The target is the ribosome-associated translation inhibitor RaiA from a Lentisphaerota bacterium.

Target sequence: MPIDVTVRHAVVSSALQKYVRTAAAEMLEEFPSAIHIHVVLDVAEHGRKKSAEVIVRVKRHGTKEATATADNWRLAVDEAFDRLERQLRKLQEREEVRRR

Starting antibody Fv (chains H: and L:, numbered sequentially; unprefixed residues are the target's): VH: EVQLVESGPGLVQPSQSLSITCTVSGFSLSNHDIHWVRQSPGKGLEWLGVIWDDGSTYYNAAFISRLSITKDNSKSQVFFKMNSLQPNDTAVYYCDRLLIYRSALAYWGQGTLVTVSA VL: DVLMTQSPLSLPVSLGDQASISCRSSQTLVNSDGRTYLEWYLQKPGQSPKLLIYKVSNREYGVPDRFSGSGSGTDFTLKISRVEAEDLGVYYCFQGSHLPYTFGGGTKLEIK

The two are predicted to dock like this:
């Protein structure tokens, strides 16, 4: 499976898991060299914060990852994917893409 | 969860300057772009400009002579200043976060109404 | 500047009807990277605009699948397959392909 979602120490809605899988699928479509994405949803600060880690395996470049912590799952997921998007764009030699 | 909050003066006299502070939370200004948009009865929604993660800016040509956008990454604040206000500058002013992986203005502040007296 | 023209300006509907809103740009919205940065927003009374559709046809999370976006180049459409009360408000198209970015004039979706 090219996309894995792991949930630790929490219960996560099916709607959020679908949101995460959709985000990962779009990233795989955008970056052909990305061949596997693993998303880990966890908690921090005694459950007060939500954590998202996105781990991508990239042909010939190993693994790239980003982690974000926020007050809710949606914010943590959005930030983690934004950070990983920036890394993948740099790797694909598209530095000016971040203008948009 | 609120990521952006605009704080402005409410009422401004003609020909004076407008200053609005956008306070952000839940993300880093050093890694994200902040856009400014206003909404008025006469012109609807207008994109005013952007400050990019590296601090560089682009201003809509219609406003370039009187608009300045700056930020303080350590305070999580973006500063919007516009000079020489007139009654047709009365609008709700928004700061927006571009969500990079979707390339869209997904996060908007609640907006702050600025009224320029007639 | 890219002019974004929406039609109609007002769209009266009955609940359950299909609605269709047009947006046309004065220039192609295909960016140099091959992507088209055309977005749709809904603004309900007293609220900030809310993103519905990005890059022509992708739904933002939480947006029901009765919303669909389509089009290419300079001609774009937002469709709502069965209008519900929560869909009422003003719809704006927006282009993020060419600086300065620009909005359409809006389409008010309202009950007949």
């Amino acid at each position: 499976m090219p996309i894995d979602v792991t949930v630790r120490h929490a219960v996560v809605s099916s709607a959020l898991q679908k949101y995460v899988r959709t985000a990962a699928a779009e990233m795989l479509e955008e970056f052909p060299s990305a061949i596997h994405i693993h998303v880990v949803l966890d908690v921090a600060e005694h459950g007060r914060k939500k954590s998202a880690e996105v781990i991508v395996r990239v042909k010939r470049h190993g693994t790239k990852e980003a982690t974000a912590t926020a007050d809710n799952w949606r914010l943590a997921v959005d930030e983690a994917f934004d950070r990983l998007e920036r890394q993948l764009r740099k790797l694909q030699e598209r530095e000016e893409v971040r203008r948009r | 969860e609120v990521q952006l909050v605009e704080s402005g003066p409410g009422l401004v006299q003609p020909s004076q300057s407008l200053s609005i502070t956008c306070t952000v939370s839940g993300f880093s200004l050093s890694n994200h772009d902040i856009h400014w948009v206003r909404q008025s009865p006469g012109k609807g929604l207008e994109w005013l400009g952007v400050i990019w993660d590296d601090g560089s800016t682009y201003y809509n040509a219609a406003f370039i002579s009187r608009l300045s956008i700056t930020k303080d990454n350590s305070k999580s604040q973006v500063f919007f200043k516009m000079n020489s206000l007139q009654p047709n500058d009365t609008a709700v002013y928004y700061c927006d976060r571009l969500l990079i992986y979707r390339s869209a203005l997904a996060y908007w502040g609640q907006g702050t109404l600025v009224t320029v007296s007639a | 500047d890219v002019l974004m023209t929406q039609s109609p300006l007002s769209l009266p509907v009955s609940l359950g009807d299909q609605a269709s809103i047009s947006c046309r740009s004065s220039q192609t919205l295909v960016n140099s990277d091959g992507r088209t940065y055309l977005e749709w927003y809904l603004q309900k009374p007293g609220q900030s605009p809310k993103l519905l559709i990005y890059k022509v046809s992708n739904r933002e999370y939480g947006v029901p699948d009765r919303f669909s976006g389509s089009g290419s180049g300079t001609d774009f459409t937002l469709k709502i397959s069965r209008v519900e009360a929560e869909d009422l408000g003003v719809y704006y198209c927006f282009q993020g392909s060419h600086l300065p970015y620009t909005f359409g004039g809006g389409t008010k979706l309202e009950i007949k």

All structures and binding effects here are computed predictions, not measurements.

## Mutant 1

H:Phe27 goes to Val, H:Ile100 to Met, L:Glu60 to Gly and L:Phe94 to Tyr. In CDR-H3, H:Ile100 rests against Asp82 and Arg86. L:Glu60 pairs with Arg74, while the phenylalanines graze Glu79 and Arg100.

The predicted effect is strongly negative. The antibody finds no reliable placement, so new contacts cannot be read. Losing the Arg74 salt bridge may contribute.

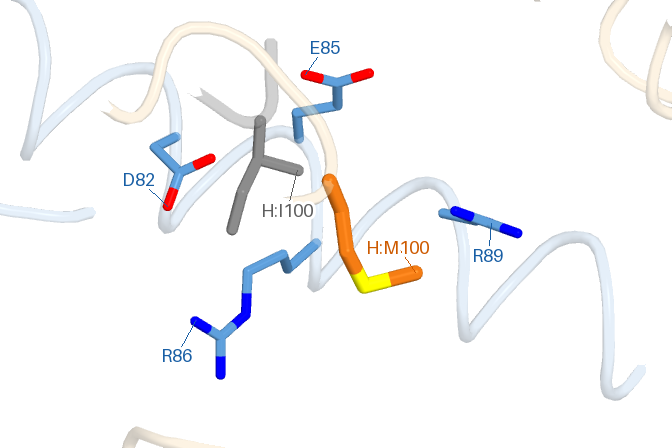
H:Ile100 to Met near Asp82 and Arg86, with the old side chain gray, the new one orange and target residues blue. These views use one predicted model apiece and draw its polar contacts as dashes; only those that persist from model to model count as bonds in the text.

## Mutant 2

The changes are H:Arg97 to Tyr, H:Ile100 to His and L:Tyr61 to Leu. H:Arg97 forms salt bridges with Glu79 and Asp82, and L:Tyr61 lies against Tyr19 and Arg74.

A large predicted loss follows, with the binding mode uncertain. Neutral tyrosine probably cannot replace a positive charge between two acids.

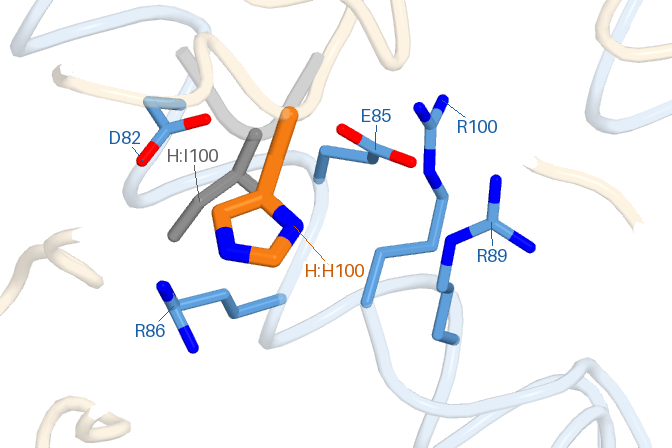
H:Ile100 to His beside Asp82, Glu85 and Arg86.

## Mutant 3

H:Asp53, paired with Arg86, becomes Phe, and H:Leu99, against Asp78, becomes Arg. L:Tyr61 goes to Phe, and L:Tyr101, which contacts Arg100, to Arg.

This is a large predicted loss, without a dependable structure. Removing one salt bridge and putting arginine beside arginine could both hurt.

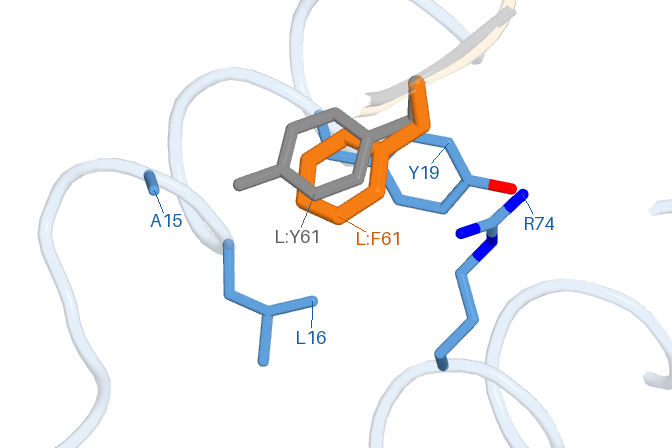
L:Tyr61 to Phe near Tyr19 and Arg74, overlaid on the earlier pose.

## Mutant 4

Here H:Trp52 goes to Lys, H:Leu98 to Gly, H:Ser103 to Ala and L:Leu99 to Glu. The tryptophan leans on Arg99 and the serine makes a backbone hydrogen bond with Arg100. H:Leu98 brushes Asp82 and Arg100; L:Leu99 has no lasting contact.

The predicted effect is sharply negative and the complex unresolved. An aromatic face suits arginine, whereas lysine likely repels it.

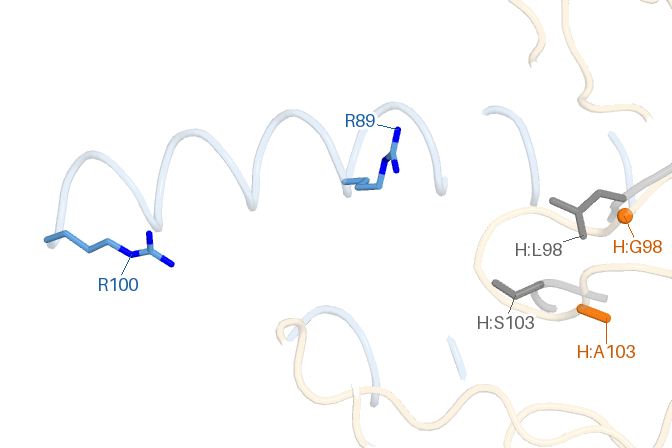
H:Ser103 to Ala and H:Leu98 to Gly near Arg89 and Arg100.

## Mutant 5

H:Ser30 changes to Lys, H:Asp53 to Ile and L:Asp33 to Gly. The serine has no regular partner, H:Asp53 holds Arg86, and L:Asp33 skims Arg94.

The predicted loss is large, and no placement is convincing. Two acids disappear and a base arrives, probably a poor match for these arginines.

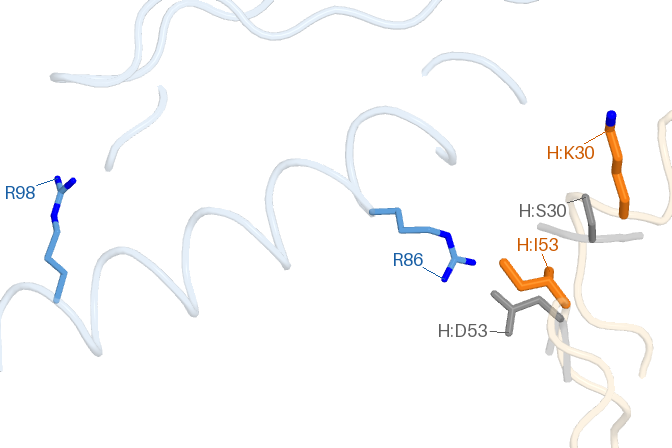
H:Asp53 to Ile and H:Ser30 to Lys with Arg86 and Arg98.

## Mutant 6

H:Trp52 to Lys and H:Asp53 to Val replace the CDR-H2 partners of Arg99 and Arg86. H:Leu98, at the edge of contact, goes to Asn, and L:Tyr61, against Tyr19 and Arg74, to Trp.

The result is a heavy predicted loss with uncertain geometry. CDR-H2 again turns more positive, a plausible liability.

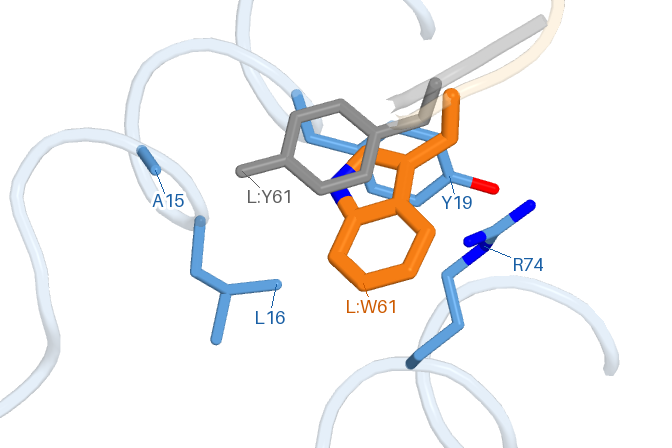
L:Tyr61 to Trp near Tyr19 and Arg74, overlaid on the earlier pose.

## Mutant 7

H:Asp33, just reaching Arg98, becomes Arg, alongside H:Ile100 to Leu and H:Tyr101 to Thr. H:Tyr101 hydrogen-bonds to Tyr19 and Asp78 and nestles against Ala23, Phe81 and Glu85.

The predicted effect is strongly negative, leaving no trustworthy pose. Threonine is probably too short to cover the ring's site.

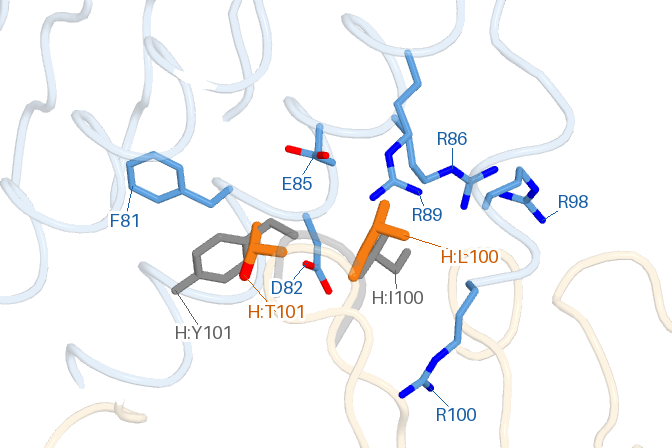
H:Tyr101 to Thr and H:Ile100 to Leu near Phe81, Asp82 and Glu85, overlaid on the earlier pose.

## Mutant 8

The changes are H:Leu105 to Asp, L:Asp33 to Lys and L:Glu39 to Phe. The first two lightly touch Arg100 and Arg94 respectively, and L:Glu39 forms a salt bridge with Arg100.

Another large predicted loss comes without a clear structure. The light chain gives up two acids facing the target's basic tail, which may explain it.

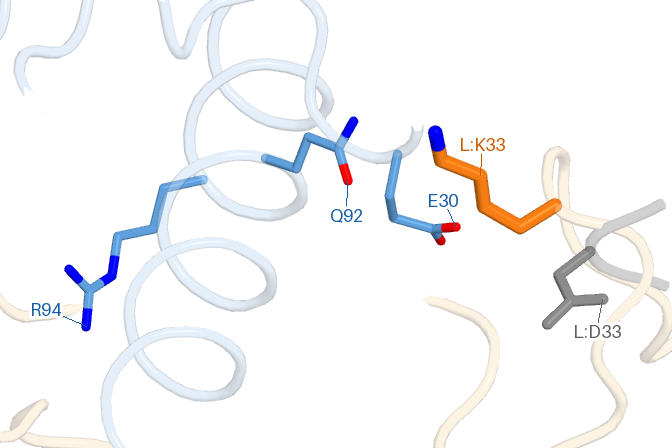
L:Asp33 to Lys near Glu30, Gln92 and Arg94.

## Mutant 9

H:Trp52 goes to Lys, H:Asp53 to Glu, H:Ile100 to Gly and L:Glu60 to Leu. These residues meet Arg99, Arg86, Asp82 and Arg74 respectively.

The predicted effect is very negative and the docking doubtful. Glutamate preserves the charge at H:53, but the other changes strip away packing and a salt bridge, so it cannot be judged alone.

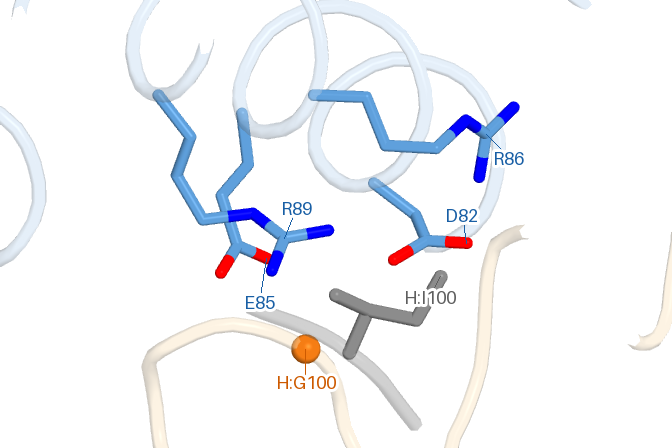
H:Ile100 to Gly beside Asp82, Arg86 and Arg89.

## Mutant 10

H:Ile100 becomes Thr, L:Tyr37 becomes Ser and L:Tyr54 becomes Trp. Besides packing, H:Ile100 makes backbone hydrogen bonds with Asp82 and Arg89. L:Tyr37 contacts Arg100, and framework residue L:Tyr54 hydrogen-bonds to Glu26.

A steep predicted loss results, with no settled pose. All five replacements of H:Ile100 have accompanied losses, suggesting that its shape matters, though none was tested alone.

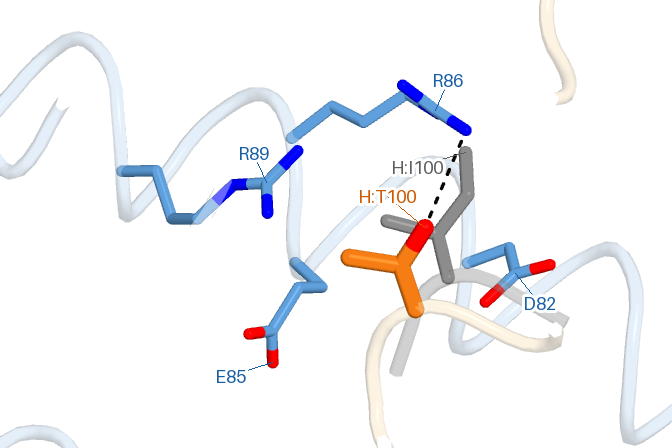
H:Ile100 to Thr beside Asp82, Arg86 and Arg89.

## Mutant 11

Within CDR-H3, H:Leu99 goes to Ser, H:Ser103 to Gly and H:Ala104 to Val. The leucine sits against Asp78, the serine bonds to Arg100, and the alanine grazes it.

The predicted effect is strongly negative, and the interface undefined. Less packing and a more flexible loop are possible causes.

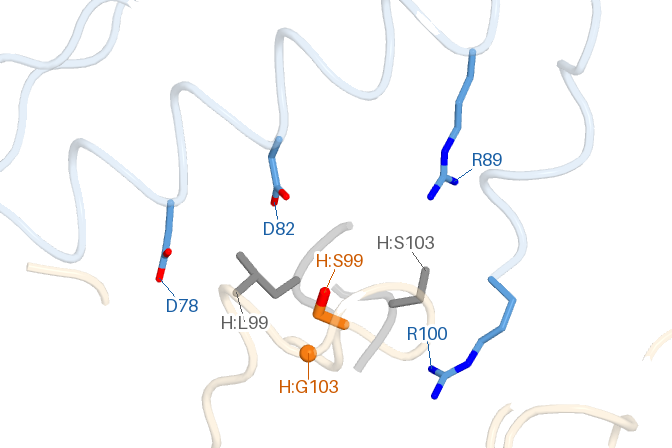
H:Ser103 to Gly and H:Leu99 to Ser near Asp78 and Arg100, overlaid on the earlier pose.

## Mutant 12

H:Trp52 to Lys, H:Leu98 to Gly and H:Ser103 to Thr alter residues touching Arg99 and Arg100.

The predicted loss is large, again without a reliable complex. The first two changes also appeared in mutant 4, so suspicion falls on them more than on threonine.

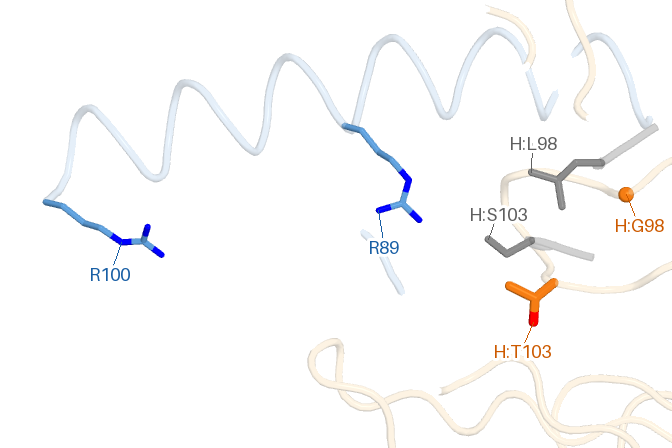
H:Ser103 to Thr and H:Leu98 to Gly near Arg89 and Arg100.

## Mutant 13

H:Asn31 changes to Ile, H:Ser103 to Thr and L:Asn58 to Ser. The heavy-chain pair make backbone hydrogen bonds with Arg86 and Arg100 respectively, while L:Asn58 brushes Glu26.

This time there is a predicted gain, and all three carry forward in the best design so far. H:Ile31 keeps the backbone bond and adds packing against Arg83, perhaps along arginine's hydrocarbon stem. H:Thr103 only grazes Arg89, and L:Ser58 still brushes Glu26. H:Asp33 gains a salt bridge to Arg86 as L:Glu39 loses its own to Arg100. No single change can be credited.

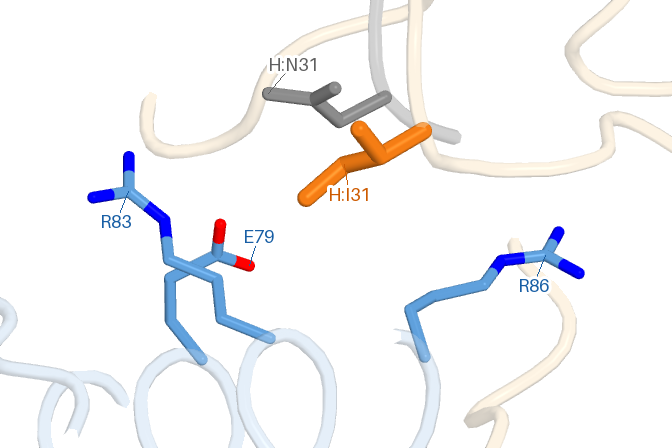
H:Asn31 to Ile near Glu79, Arg83 and Arg86.

## Mutant 14

H:Tyr101 goes to Trp, H:Arg102 to His, L:Glu60 to Tyr and L:Tyr61 to Phe. H:Tyr101 and H:Arg102 both engage Tyr19 and Asp78, and the light-chain pair meets Arg74.

Against the best design so far, the predicted effect is strongly negative, with placement uncertain. The salt bridges to Asp78 and Arg74 are forfeited, and tryptophan may crowd its site.

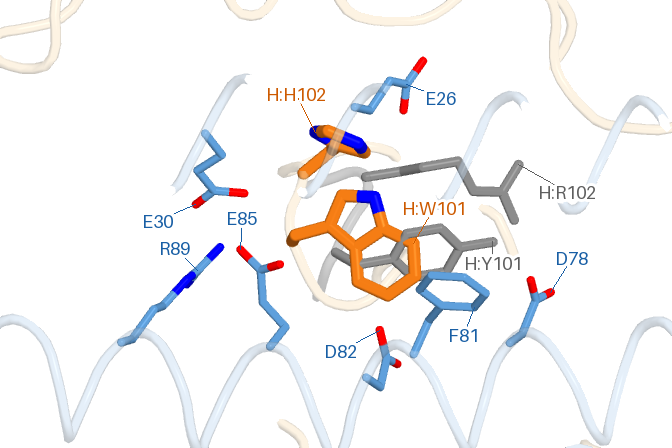
H:Tyr101 to Trp and H:Arg102 to His near Asp78 and Phe81, overlaid on the earlier pose.

## Mutant 15

The changes are H:Leu99 to His, H:Arg102 to Ser, H:Ala106 to Tyr and L:Ser58 to Arg. H:Leu99 contacts Asp78 and Asp82, and H:Arg102 pairs with Asp78. The alanine skims Arg74, and the serine Glu26.

A large predicted loss leaves no credible pose. As in mutant 14, removing H:Arg102 from an acidic neighborhood may be costly.

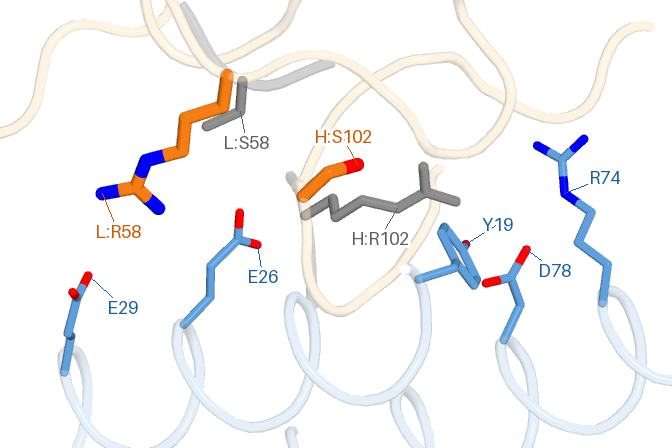
L:Ser58 to Arg and H:Arg102 to Ser near Tyr19, Glu26 and Asp78, overlaid on the earlier pose.

## Mutant 16

H:Phe27 becomes Tyr, H:Tyr101 becomes His, L:Tyr54 becomes Phe and L:Ser58 becomes Lys. H:Phe27 grazes Glu79, and H:Tyr101 spans Tyr19, Asp78 and Phe81. L:Tyr54 hydrogen-bonds to Glu26, which L:Ser58 brushes.

The predicted effect is positive, and all four join the best design so far. H:Tyr27 settles against Glu79. H:His101 keeps the bonds to Asp78 and Asp82 and the packing on Phe81 and Glu85, so a smaller polar ring apparently suffices. L:Phe54 cannot bond to Glu26, but H:Arg102 now pairs with that acid, dropping its hydrogen bond to Tyr19. L:Lys58 lightly touches Glu26 and Glu29, while H:Trp52 and H:Thr103 gain hydrogen bonds with Arg100. The benefit may come from this rearrangement as a whole.

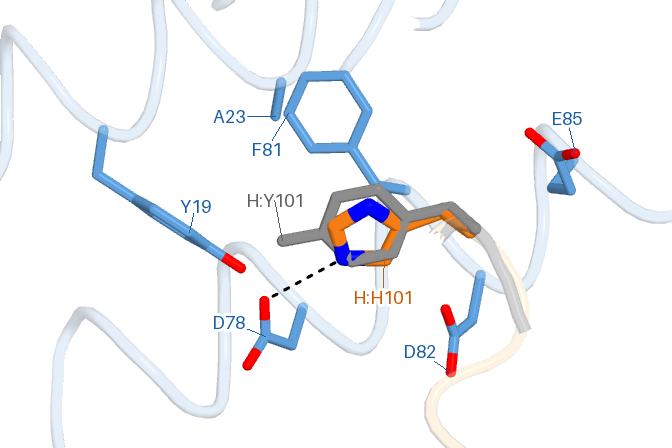
H:Tyr101 to His among Tyr19, Asp78, Phe81 and Glu85.

## Mutant 17

H:Tyr27 goes to Arg, L:Asn31 to Met and L:Arg35 to Asp. The tyrosine rests on Glu79, the asparagine grazes Val97, and L:Arg35 sits near the like-charged Arg94 and Arg98.

The outcome is a predicted loss, so the changes are dropped. L:Asp35 gains a salt bridge to Arg98 but approaches Glu30, H:Arg27 lands near Arg83, and L:Met31 just reaches Arg100. H:Thr103 also loses a hydrogen bond to Arg89. The new repulsions probably outweigh the new pairing.

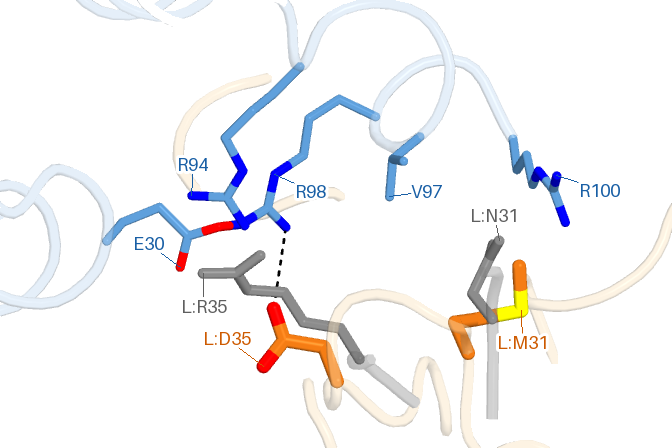
L:Arg35 to Asp and L:Asn31 to Met near Glu30, Arg98 and Arg100.

## What the target wants

Mutant 16 is the best design overall, with a confidently modelled interface and a large predicted gain over the start.

Final sequence: VH: EVQLVESGPGLVQPSQSLSITCTVSGYSLSIHDIHWVRQSPGKGLEWLGVIWDDGSTYYNAAFISRLSITKDNSKSQVFFKMNSLQPNDTAVYYCDRLLIHRTALAYWGQGTLVTVSA VL: DVLMTQSPLSLPVSLGDQASISCRSSQTLVNSDGRTYLEWYLQKPGQSPKLLIFKVSKREYGVPDRFSGSGSGTDFTLKISRVEAEDLGVYYCFQGSHLPYTFGGGTKLEIK

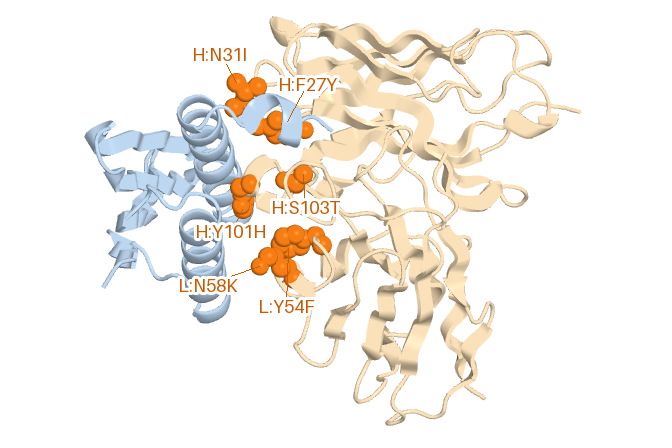
The final complex, with the target pale blue, the binder pale orange and changed side chains as orange spheres.

Since changes always came in groups, preferences at single positions are inferences. The predictions favor a CDR-H3 fitted to the helix running from Asp78 to Arg89: arginine at H:97 for Glu79 and Asp82, leucine at H:99, isoleucine at H:100, and a modest hydrogen-bonding ring at H:101. H:Arg102 reaches Glu26, and CDR-H1 adds packing through H:Tyr27 and H:Ile31.

For the target's arginines, they favor acids and aromatic rings. H:Asp33 and H:Asp53 meet Arg86, L:Glu60 and L:Tyr61 meet Arg74, and L:Asp33 pairs with Arg98. H:Trp52, H:Asp54, L:Glu39 and L:Tyr101 hold Arg99 and Arg100.

They disfavor stripping out these charged partners, putting lysine at H:52 or cutting CDR-H3 side chains down to glycine. Acids and bases lie close together on this surface, so avoid adding a charge that suits one neighbor while repelling the next.